The target was a bacterial RelE/ParE family toxin from a type II toxin-antitoxin system.

Target sequence: MTRVELAPVAVANLDALIVTHSLPPDTRTRVRDALTVLESFPDLGPPLTGRWTGYRYLIGPWRWMLFVYVHDPDRQLVEIRTIQDARSGNAALAGPTPDA

Starting minibinder sequence: NLDLDEEFRKYLEKIKKKIRKAVSNPKILKKQVVAQLRYPEEKEGFSKEERKKADKLFKKYVKDEDMSKKDLLKDFKKEFSEEKYNLYKMILG

This is the structural model for those sequences.
């Protein structure tokens, strides 16, 4: 059984999203539940390529919530490396980020 | 820290665009769900007959705008062993 852990940066990402998006009080439980599938299927997420080989991504409990993770099979570990809002990205590079 | 890497942010923007298209289009979202449900076929030894049954259900799910994930799970429960149904249920949440 593979362990699933959030890196400190990912914890900070989630904390920030909870505040900026006024997410409900059960958000951390929903995130934990959504990641449980990776305990059985650590390679479920589509892989990244090129320089980012070894990383994969998964959509969280909201359709906009993006997890990027690494699976280390030798350690039986999935580590969530970042949690981002897919709607908030480089599309805002021409001006200020409105709701960051 | 990946969030600070400019090349990573640019690479990730391609993935974010794909996600944004799915959020605004239910058919694209359903196709992405189906892609995840195919994961067990390679790992868990699905037979050719089981893959054909799954393909029929996937096509139904994508085409029928009113068919939910729960509806799809009900069809899986009817067509597959409890073991294989539980694999699909785990992925769908």
């Amino acid at each position: 059984m593979t362990r699933v852990e959030l890196a400190p940066v990912a914890v900070a990402n989630l904390d920030a999203l909870i505040v900026t998006h006024s997410l409900p009080p059960d958000t951390r439980t929903r995130v934990r539940d959504a990641l449980t599938v990776l305990e059985s299927f650590p390679d479920l997420g589509p892989p990244l390529t090129g320089r980012w080989t070894g990383y994969r991504y998964l959509i969280g409990p909201w359709r906009w919530m993006l997890f990027v993770y690494v699976h280390d099979p030798d350690r039986q570990l999935v580590e969530i490396r970042t949690i981002q809002d897919a709607r908030s990205g480089n599309a805002a590079l021409a001006g200020p980020t409105p709701d960051a | 820290n990946l969030d600070l890497d400019e090349e990573f942010r640019k690479y990730l923007e391609k993935i974010k665009k794909k996600i944004r298209k799915a959020v605004s289009n239910p058919k694209i979202l359903k196709k992405q769900v189906v892609a995840q449900l195919r994961y067990p076929e390679e790992k868990e030894g699905f037979s050719k007959e089981e893959r054909k049954k799954a393909d029929k259900l996937f096509k139904k799910y994508v085409k029928d705008e009113d068919m939910s994930k729960k509806d799809l799970l009900k069809d899986f429960k009817k067509e597959f062993s409890e073991e294989k149904y539980n694999l699909y249920k785990m992925i769908l949440g």

All structures and effects on binding below were computed rather than measured, and may be mistaken.

## Mutant 1: Leu29Tyr

Leu29Tyr, in the binder's second helix, improved predicted binding over the starting design. Both side chains lay against the target's Arg63, and binder Val23 gained a contact with target Trp64. An aromatic ring may suit arginine's flat, charged end better than leucine does. This mutant became the incumbent, the design on which further changes were made.

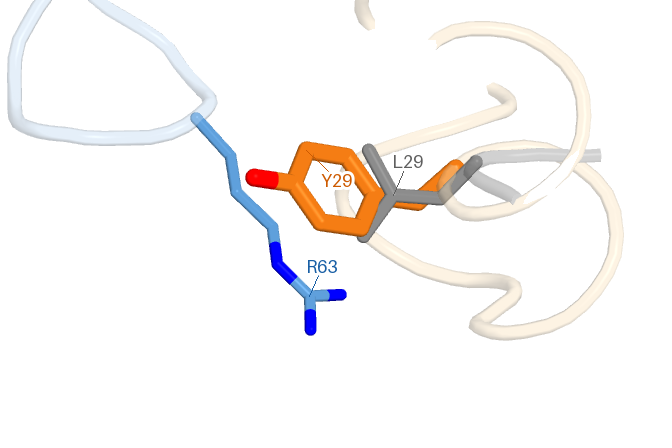
Leu29Tyr beside target Arg63, with the old side chain in gray, the new one in orange and the target in blue. Dashes in these pictures mark polar contacts in a single prediction; the discussion ignores those that don't recur across predictions.

## Mutant 2: Lys16Phe

Lys16Phe, in the binder's first helix, was predicted to be very harmful. Lysine had rested against target Leu66, Gln84 and Ala86 while hydrogen bonding to Gln84 and the Ser88 backbone. The mutant could not be placed reliably on the target, so its contacts were unknown. Phenylalanine's inability to make those bonds was a plausible cause. The incumbent stayed.

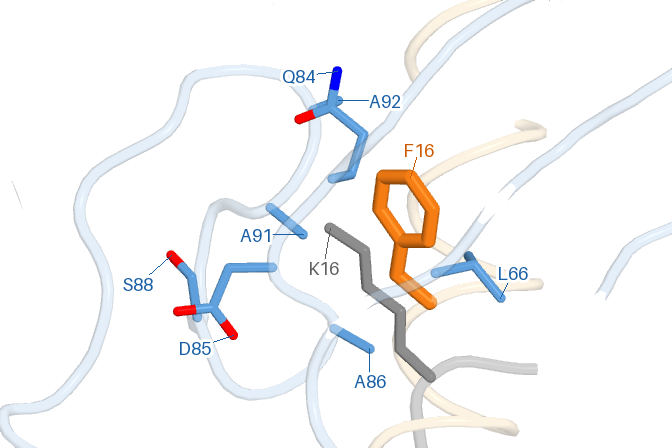
Lys16Phe with target residues including Leu66, Gln84, Ala86 and Ser88.

## Mutant 3: Glu7Asp

Predicted binding was essentially unchanged by Glu7Asp, near the start of the binder's first helix. Aspartate preserved the salt bridge to target Arg51, suggesting that either acid could reach it. Glu7 was retained.

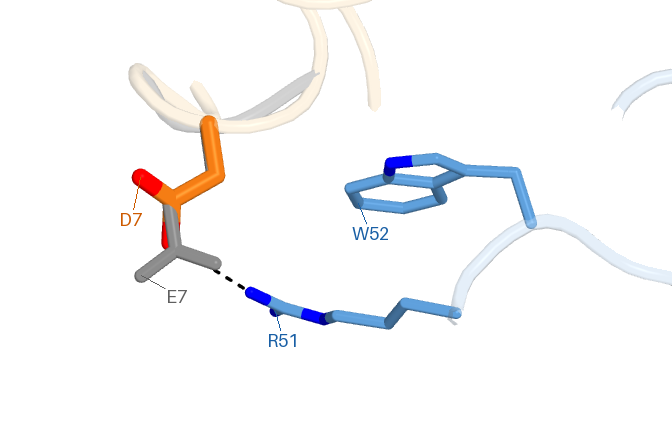
Glu7Asp with target Arg51 and Trp52.

## Mutant 4: Ile15Pro

With Ile15Pro in the binder's first helix, the modelled interface deteriorated. Isoleucine had touched target Leu48 and Tyr57, whereas proline reached only Tyr57. Proline lacks the backbone NH that a helix uses for hydrogen bonding, so strain in the helix may have mattered more than the missing contact. The change was dropped.

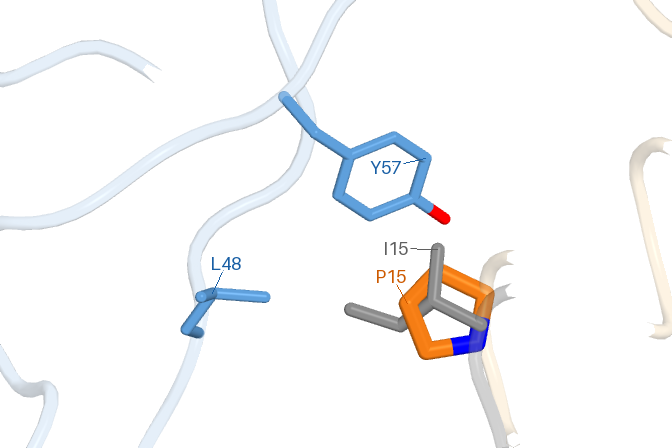
Ile15Pro with target Leu48 and Tyr57.

## Mutant 5: Tyr29Trp

Tyr29Trp, in the binder's second helix, came out about level with the incumbent in the prediction. Tryptophan maintained the contact with target Arg63 and also reached Ile59. An aromatic face beside the arginine seemed sufficient, with no clear reward for a larger ring. Tyr29 stayed.

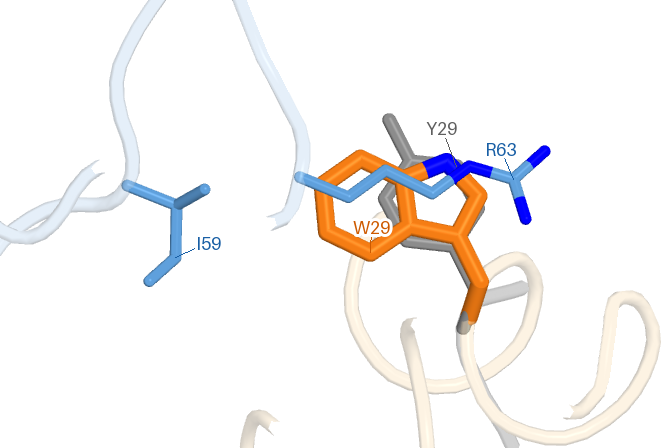
Tyr29Trp with target Ile59 and Arg63.

## Mutant 6: Lys16Ser

Lys16Ser, in the binder's first helix, sharply reduced predicted binding. Serine touched only target Ala86, giving up lysine's packing against Leu66 and Gln84 and its hydrogen bonds to Gln84 and Ser88. Binder Ile15 picked up target Leu66, but binder Leu12 lost target Val68. Taken with phenylalanine, this suggested that the site needed both a long, flexible chain and a polar tip. Lys16 was kept.

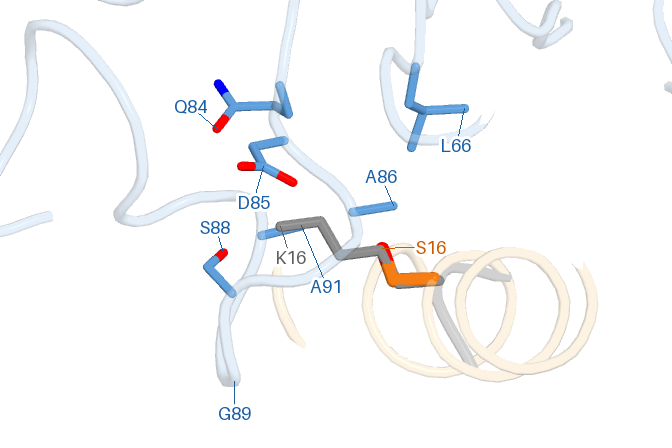
Lys16Ser with target residues including Leu66, Gln84, Ala86 and Ser88.

## Mutant 7: Ile91Arg

Ile91Arg, in the binder's fifth helix, fell far behind in the prediction. Arginine still met target Phe41, as isoleucine had, but the neighbouring binder Met90 came away from target Val37 and Ser40. A long, charged side chain probably unsettled this largely nonpolar patch. The change was discarded.

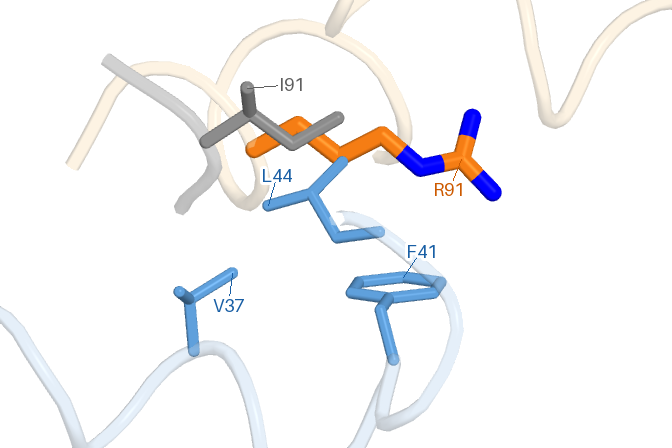
Ile91Arg with target Val37, Phe41 and Leu44.

## Mutant 8: Val23Ile

Val23Ile, toward the end of the binder's first helix, was predicted to be helpful. Isoleucine held valine's contacts with target Arg63 and Trp64 and added Arg87. The extra carbon probably filled space among these loop residues, since arginine offers a nonpolar stalk to pack against despite its charge. The new incumbent carried Tyr29 and Ile23.

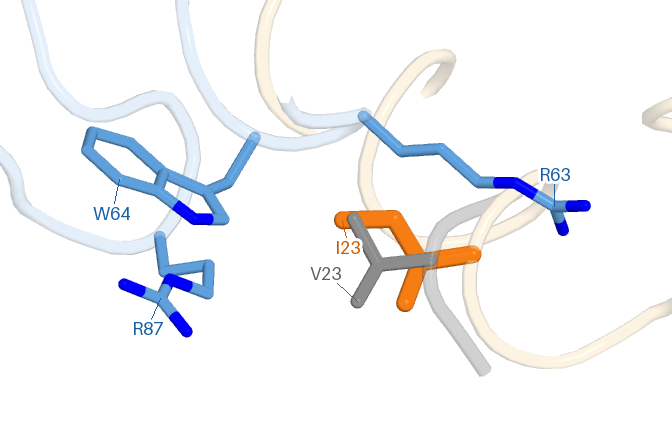
Val23Ile with target Arg63, Trp64 and Arg87.

## Mutant 9: Arg9Gln

Arg9Gln, in the binder's first helix, was predicted to be harmless but brought no clear gain. Arginine had only grazed target Asn90, and glutamine brushed Gln84, Gly89 and Ala91 just as lightly. Binder Asn1 also lost its contact with target Val9. None of these contacts appeared to count for much, and Arg9 remained.

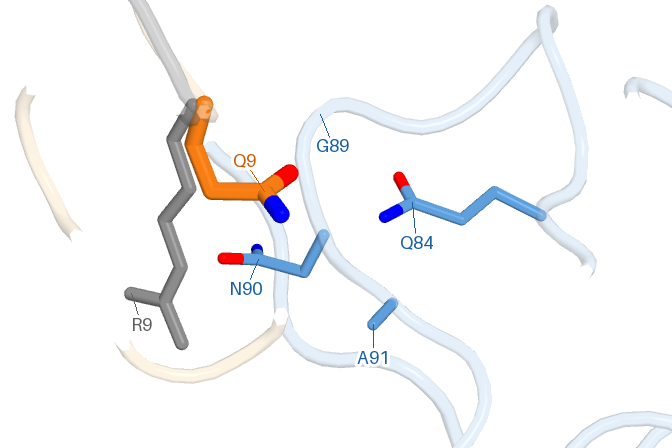
Arg9Gln with target Gln84, Gly89, Asn90 and Ala91.

## Mutant 10: Asn1Ala

Predicted binding was reduced by Asn1Ala, at the tip of the binder's N-terminal loop. Asparagine had touched target Val9, while alanine made no lasting contact. Binder Leu2 lost target Tyr55, which binder Phe8 picked up, and binder Asp3 lost its hydrogen bonds to target Asn13 and Thr82. Because the previous mutant had shed the Val9 contact harmlessly, the disturbed loop was the likelier cause. The incumbent stood.

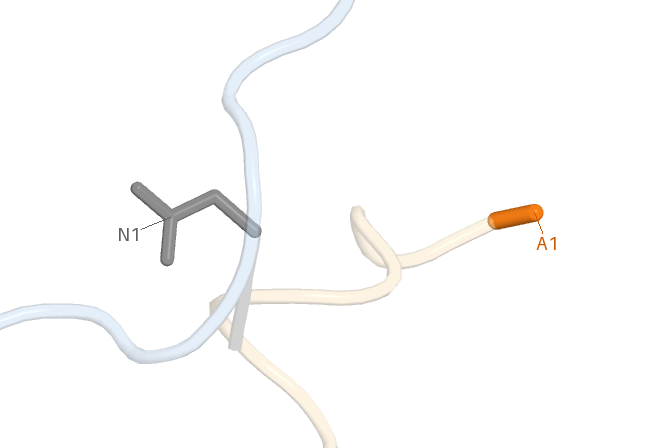
Asn1Ala, with the old binder overlaid on the new pose and no target residue near enough to draw.

## Mutant 11: Asp3Ser

Asp3Ser, in the same binder loop, came out behind in the prediction. Aspartate had hydrogen bonded to target Asn13, Thr82 and Gln84, but serine found no stable partner. Binder Asn1, Leu2 and Leu12 lost target Val9, Tyr55 and Leu66, respectively, although binder Phe8 gained Tyr55. The carboxylate seemed to pin the loop in a way that a short hydroxyl side chain could not. Asp3 was retained.

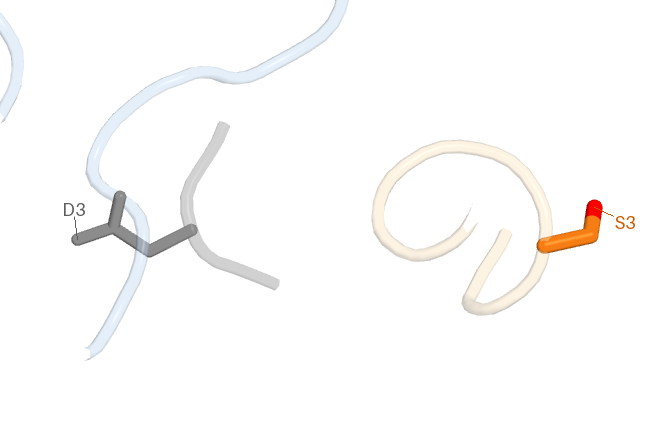
Asp3Ser, with the old binder superimposed on the new pose and no target residue within drawing range.

## Mutant 12: Pro40Ile

The modelled interface improved with Pro40Ile, in the binder's second helix. Both residues packed against target Phe41, but the surroundings shifted. Binder Gln36 gained target Leu44, and binder Lys43 and Leu87 gained Phe41, while binder Ile91 lost it. Replacing proline with a nonpolar residue better suited to a helix may have let this region settle around the ring. Ile40 joined Tyr29 and Ile23 in the incumbent.

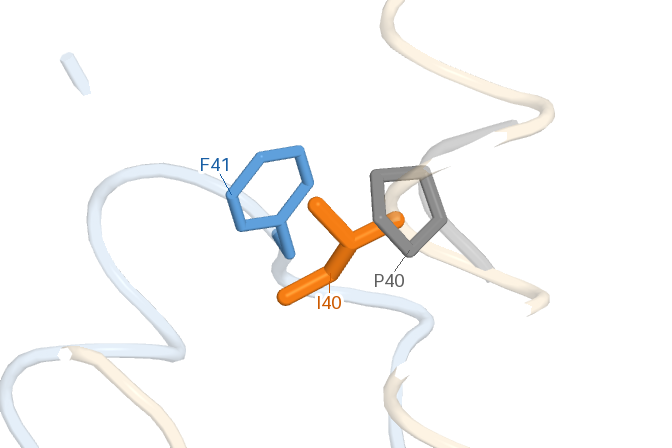
Pro40Ile with target Phe41.

## Mutant 13: Met90Tyr

Met90Tyr, in the binder's fifth helix, greatly reduced predicted binding. Methionine had lain against target Val37 and Phe41. Tyrosine kept these, added packing with Thr36 and Ser40, and hydrogen bonded to Ser40 and the Thr36 backbone. Binder Ile91 replaced binder Leu87 against target Phe41. The richer contacts did not explain the result, though a rigid ring may have fitted less comfortably than flexible methionine. Met90 stayed.

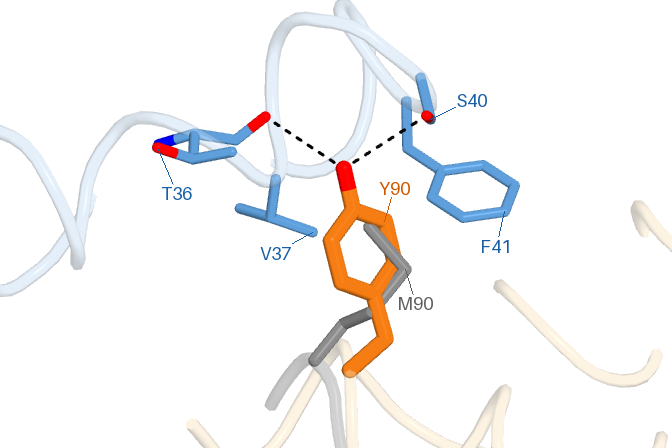
Met90Tyr with target Thr36, Val37, Ser40 and Phe41.

## Mutant 14: Ile15Val

Ile15Val, in the binder's first helix, left predicted binding about the same. Valine remained against target Tyr57 and traded Leu48 for Leu66. A slightly smaller branched side chain apparently served equally well, and the Leu48 contact was dispensable at this position. The incumbent kept Ile15.

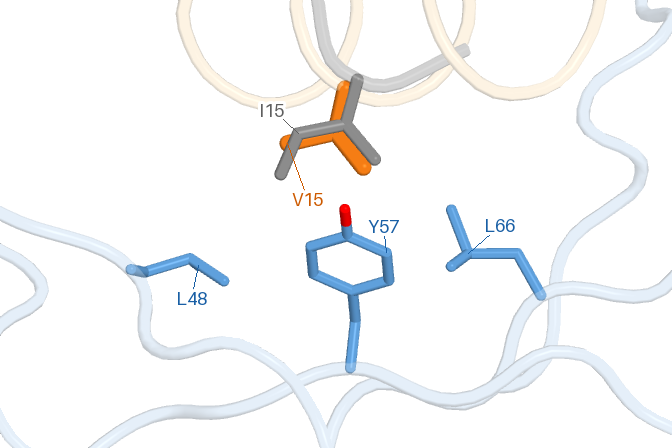
Ile15Val with target Leu48, Tyr57 and Leu66.

## Mutant 15: Ile15Pro

Ile15Pro, now made on the incumbent with Ile23 and Ile40, was predicted to be severely harmful. This time proline preserved isoleucine's contacts with target Leu48 and Tyr57. Binder Ile19 gained target Trp64 and binder Ile91 gained target Val37, but binder Leu2 lost target Trp52 and Tyr55, and binder Asp3 lost its bond to target Asn13. Both proline results, set against valine, pointed to a disturbed helix rather than to local packing. The change was again dropped.

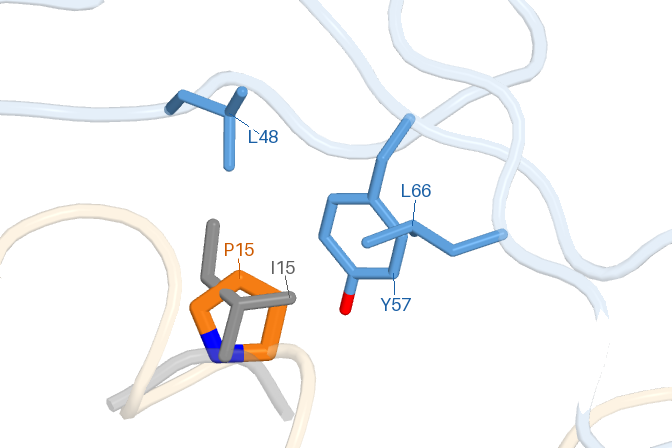
Ile15Pro with target Leu48, Tyr57 and Leu66.

## Mutant 16: Phe8Ile

The modelled interface deteriorated badly with Phe8Ile, early in the binder's first helix. Phenylalanine had spanned target Trp52, Val68 and Thr82, whereas isoleucine touched Trp52 and Tyr55. Binder Leu2 lost both of these aromatic partners, and binder Asp3 lost its bond to target Asn13.

Farther away, binder Ala22 and Ile23 formed backbone hydrogen bonds to target Arg63, and binder Ile91 met target Val37, without compensating. The phenyl ring was probably needed to reach the target's strands and keep the nearby binder loop seated. Phe8 was kept.

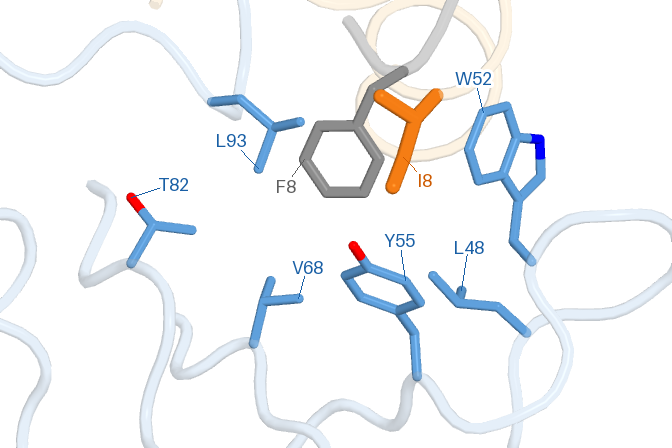
Phe8Ile with target residues including Trp52, Tyr55, Val68 and Thr82.

## Mutant 17: Asn1Glu

Asn1Glu, at the binder's N terminus, came out behind in the prediction. Asparagine had only skimmed target Val9, and glutamate made no persistent contact. Binder Glu7, Leu12 and Ile15 gained target Trp52, Gln84 and Leu66, respectively. However, binder Leu2 left target Trp52 and Tyr55, and binder Asp3 lost its bond to target Asn13. As with alanine, the result suggested that Asn1 helped position its neighbours. The incumbent remained.

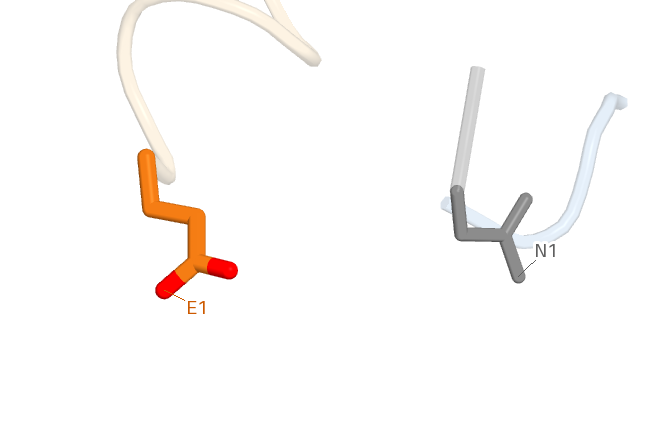
Asn1Glu, with the old binder laid over the new pose and no target residue close enough to show.

## The final design

The best design combined Val23Ile, Leu29Tyr and Pro40Ile. It came out far ahead of the starting design in the prediction, with a confidently modelled interface.

Final sequence: NLDLDEEFRKYLEKIKKKIRKAISNPKIYKKQVVAQLRYIEEKEGFSKEERKKADKLFKKYVKDEDMSKKDLLKDFKKEFSEEKYNLYKMILG

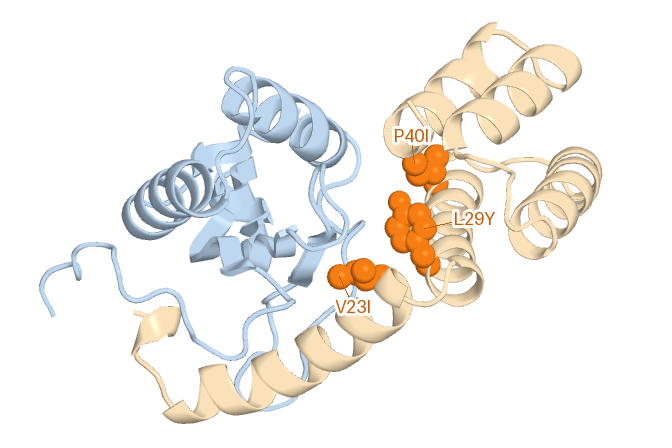
The whole final complex, with the target in pale blue, the binder in pale orange and the side chains that differ from the start as orange spheres.

## What the target wants

The predictions favored an unbroken first helix in the binder, with a large ring at position 8 against target Trp52, Val68 and Thr82. They also favored a branched nonpolar residue at 15 against target Tyr57, and lysine at 16 for target Gln84 and Ser88. Ahead of that helix, binder Asn1 and Asp3 were preferred, with Asp3 bonding to target Asn13, Thr82 and Gln84 and binder Leu2 resting on target Trp52 and Tyr55.

Either acid at binder position 7 suited target Arg51, and position 9 tolerated glutamine. Binder Tyr11, Leu12, Ile19, Arg20 and Tyr39 also lined the modelled interface but were never varied.

Around target Arg63, the predictions favored isoleucine at binder position 23 and an aromatic residue at 29. Around target Phe41, they favored nonpolar side chains: binder Ile40, Met90 and Ile91.

They argued against proline at helical positions 15 and 40, serine or phenylalanine at 16, isoleucine at 8, tyrosine at 90, arginine at 91, and changes that loosened the binder's N-terminal loop. Extra contacts alone did not ensure better predicted binding.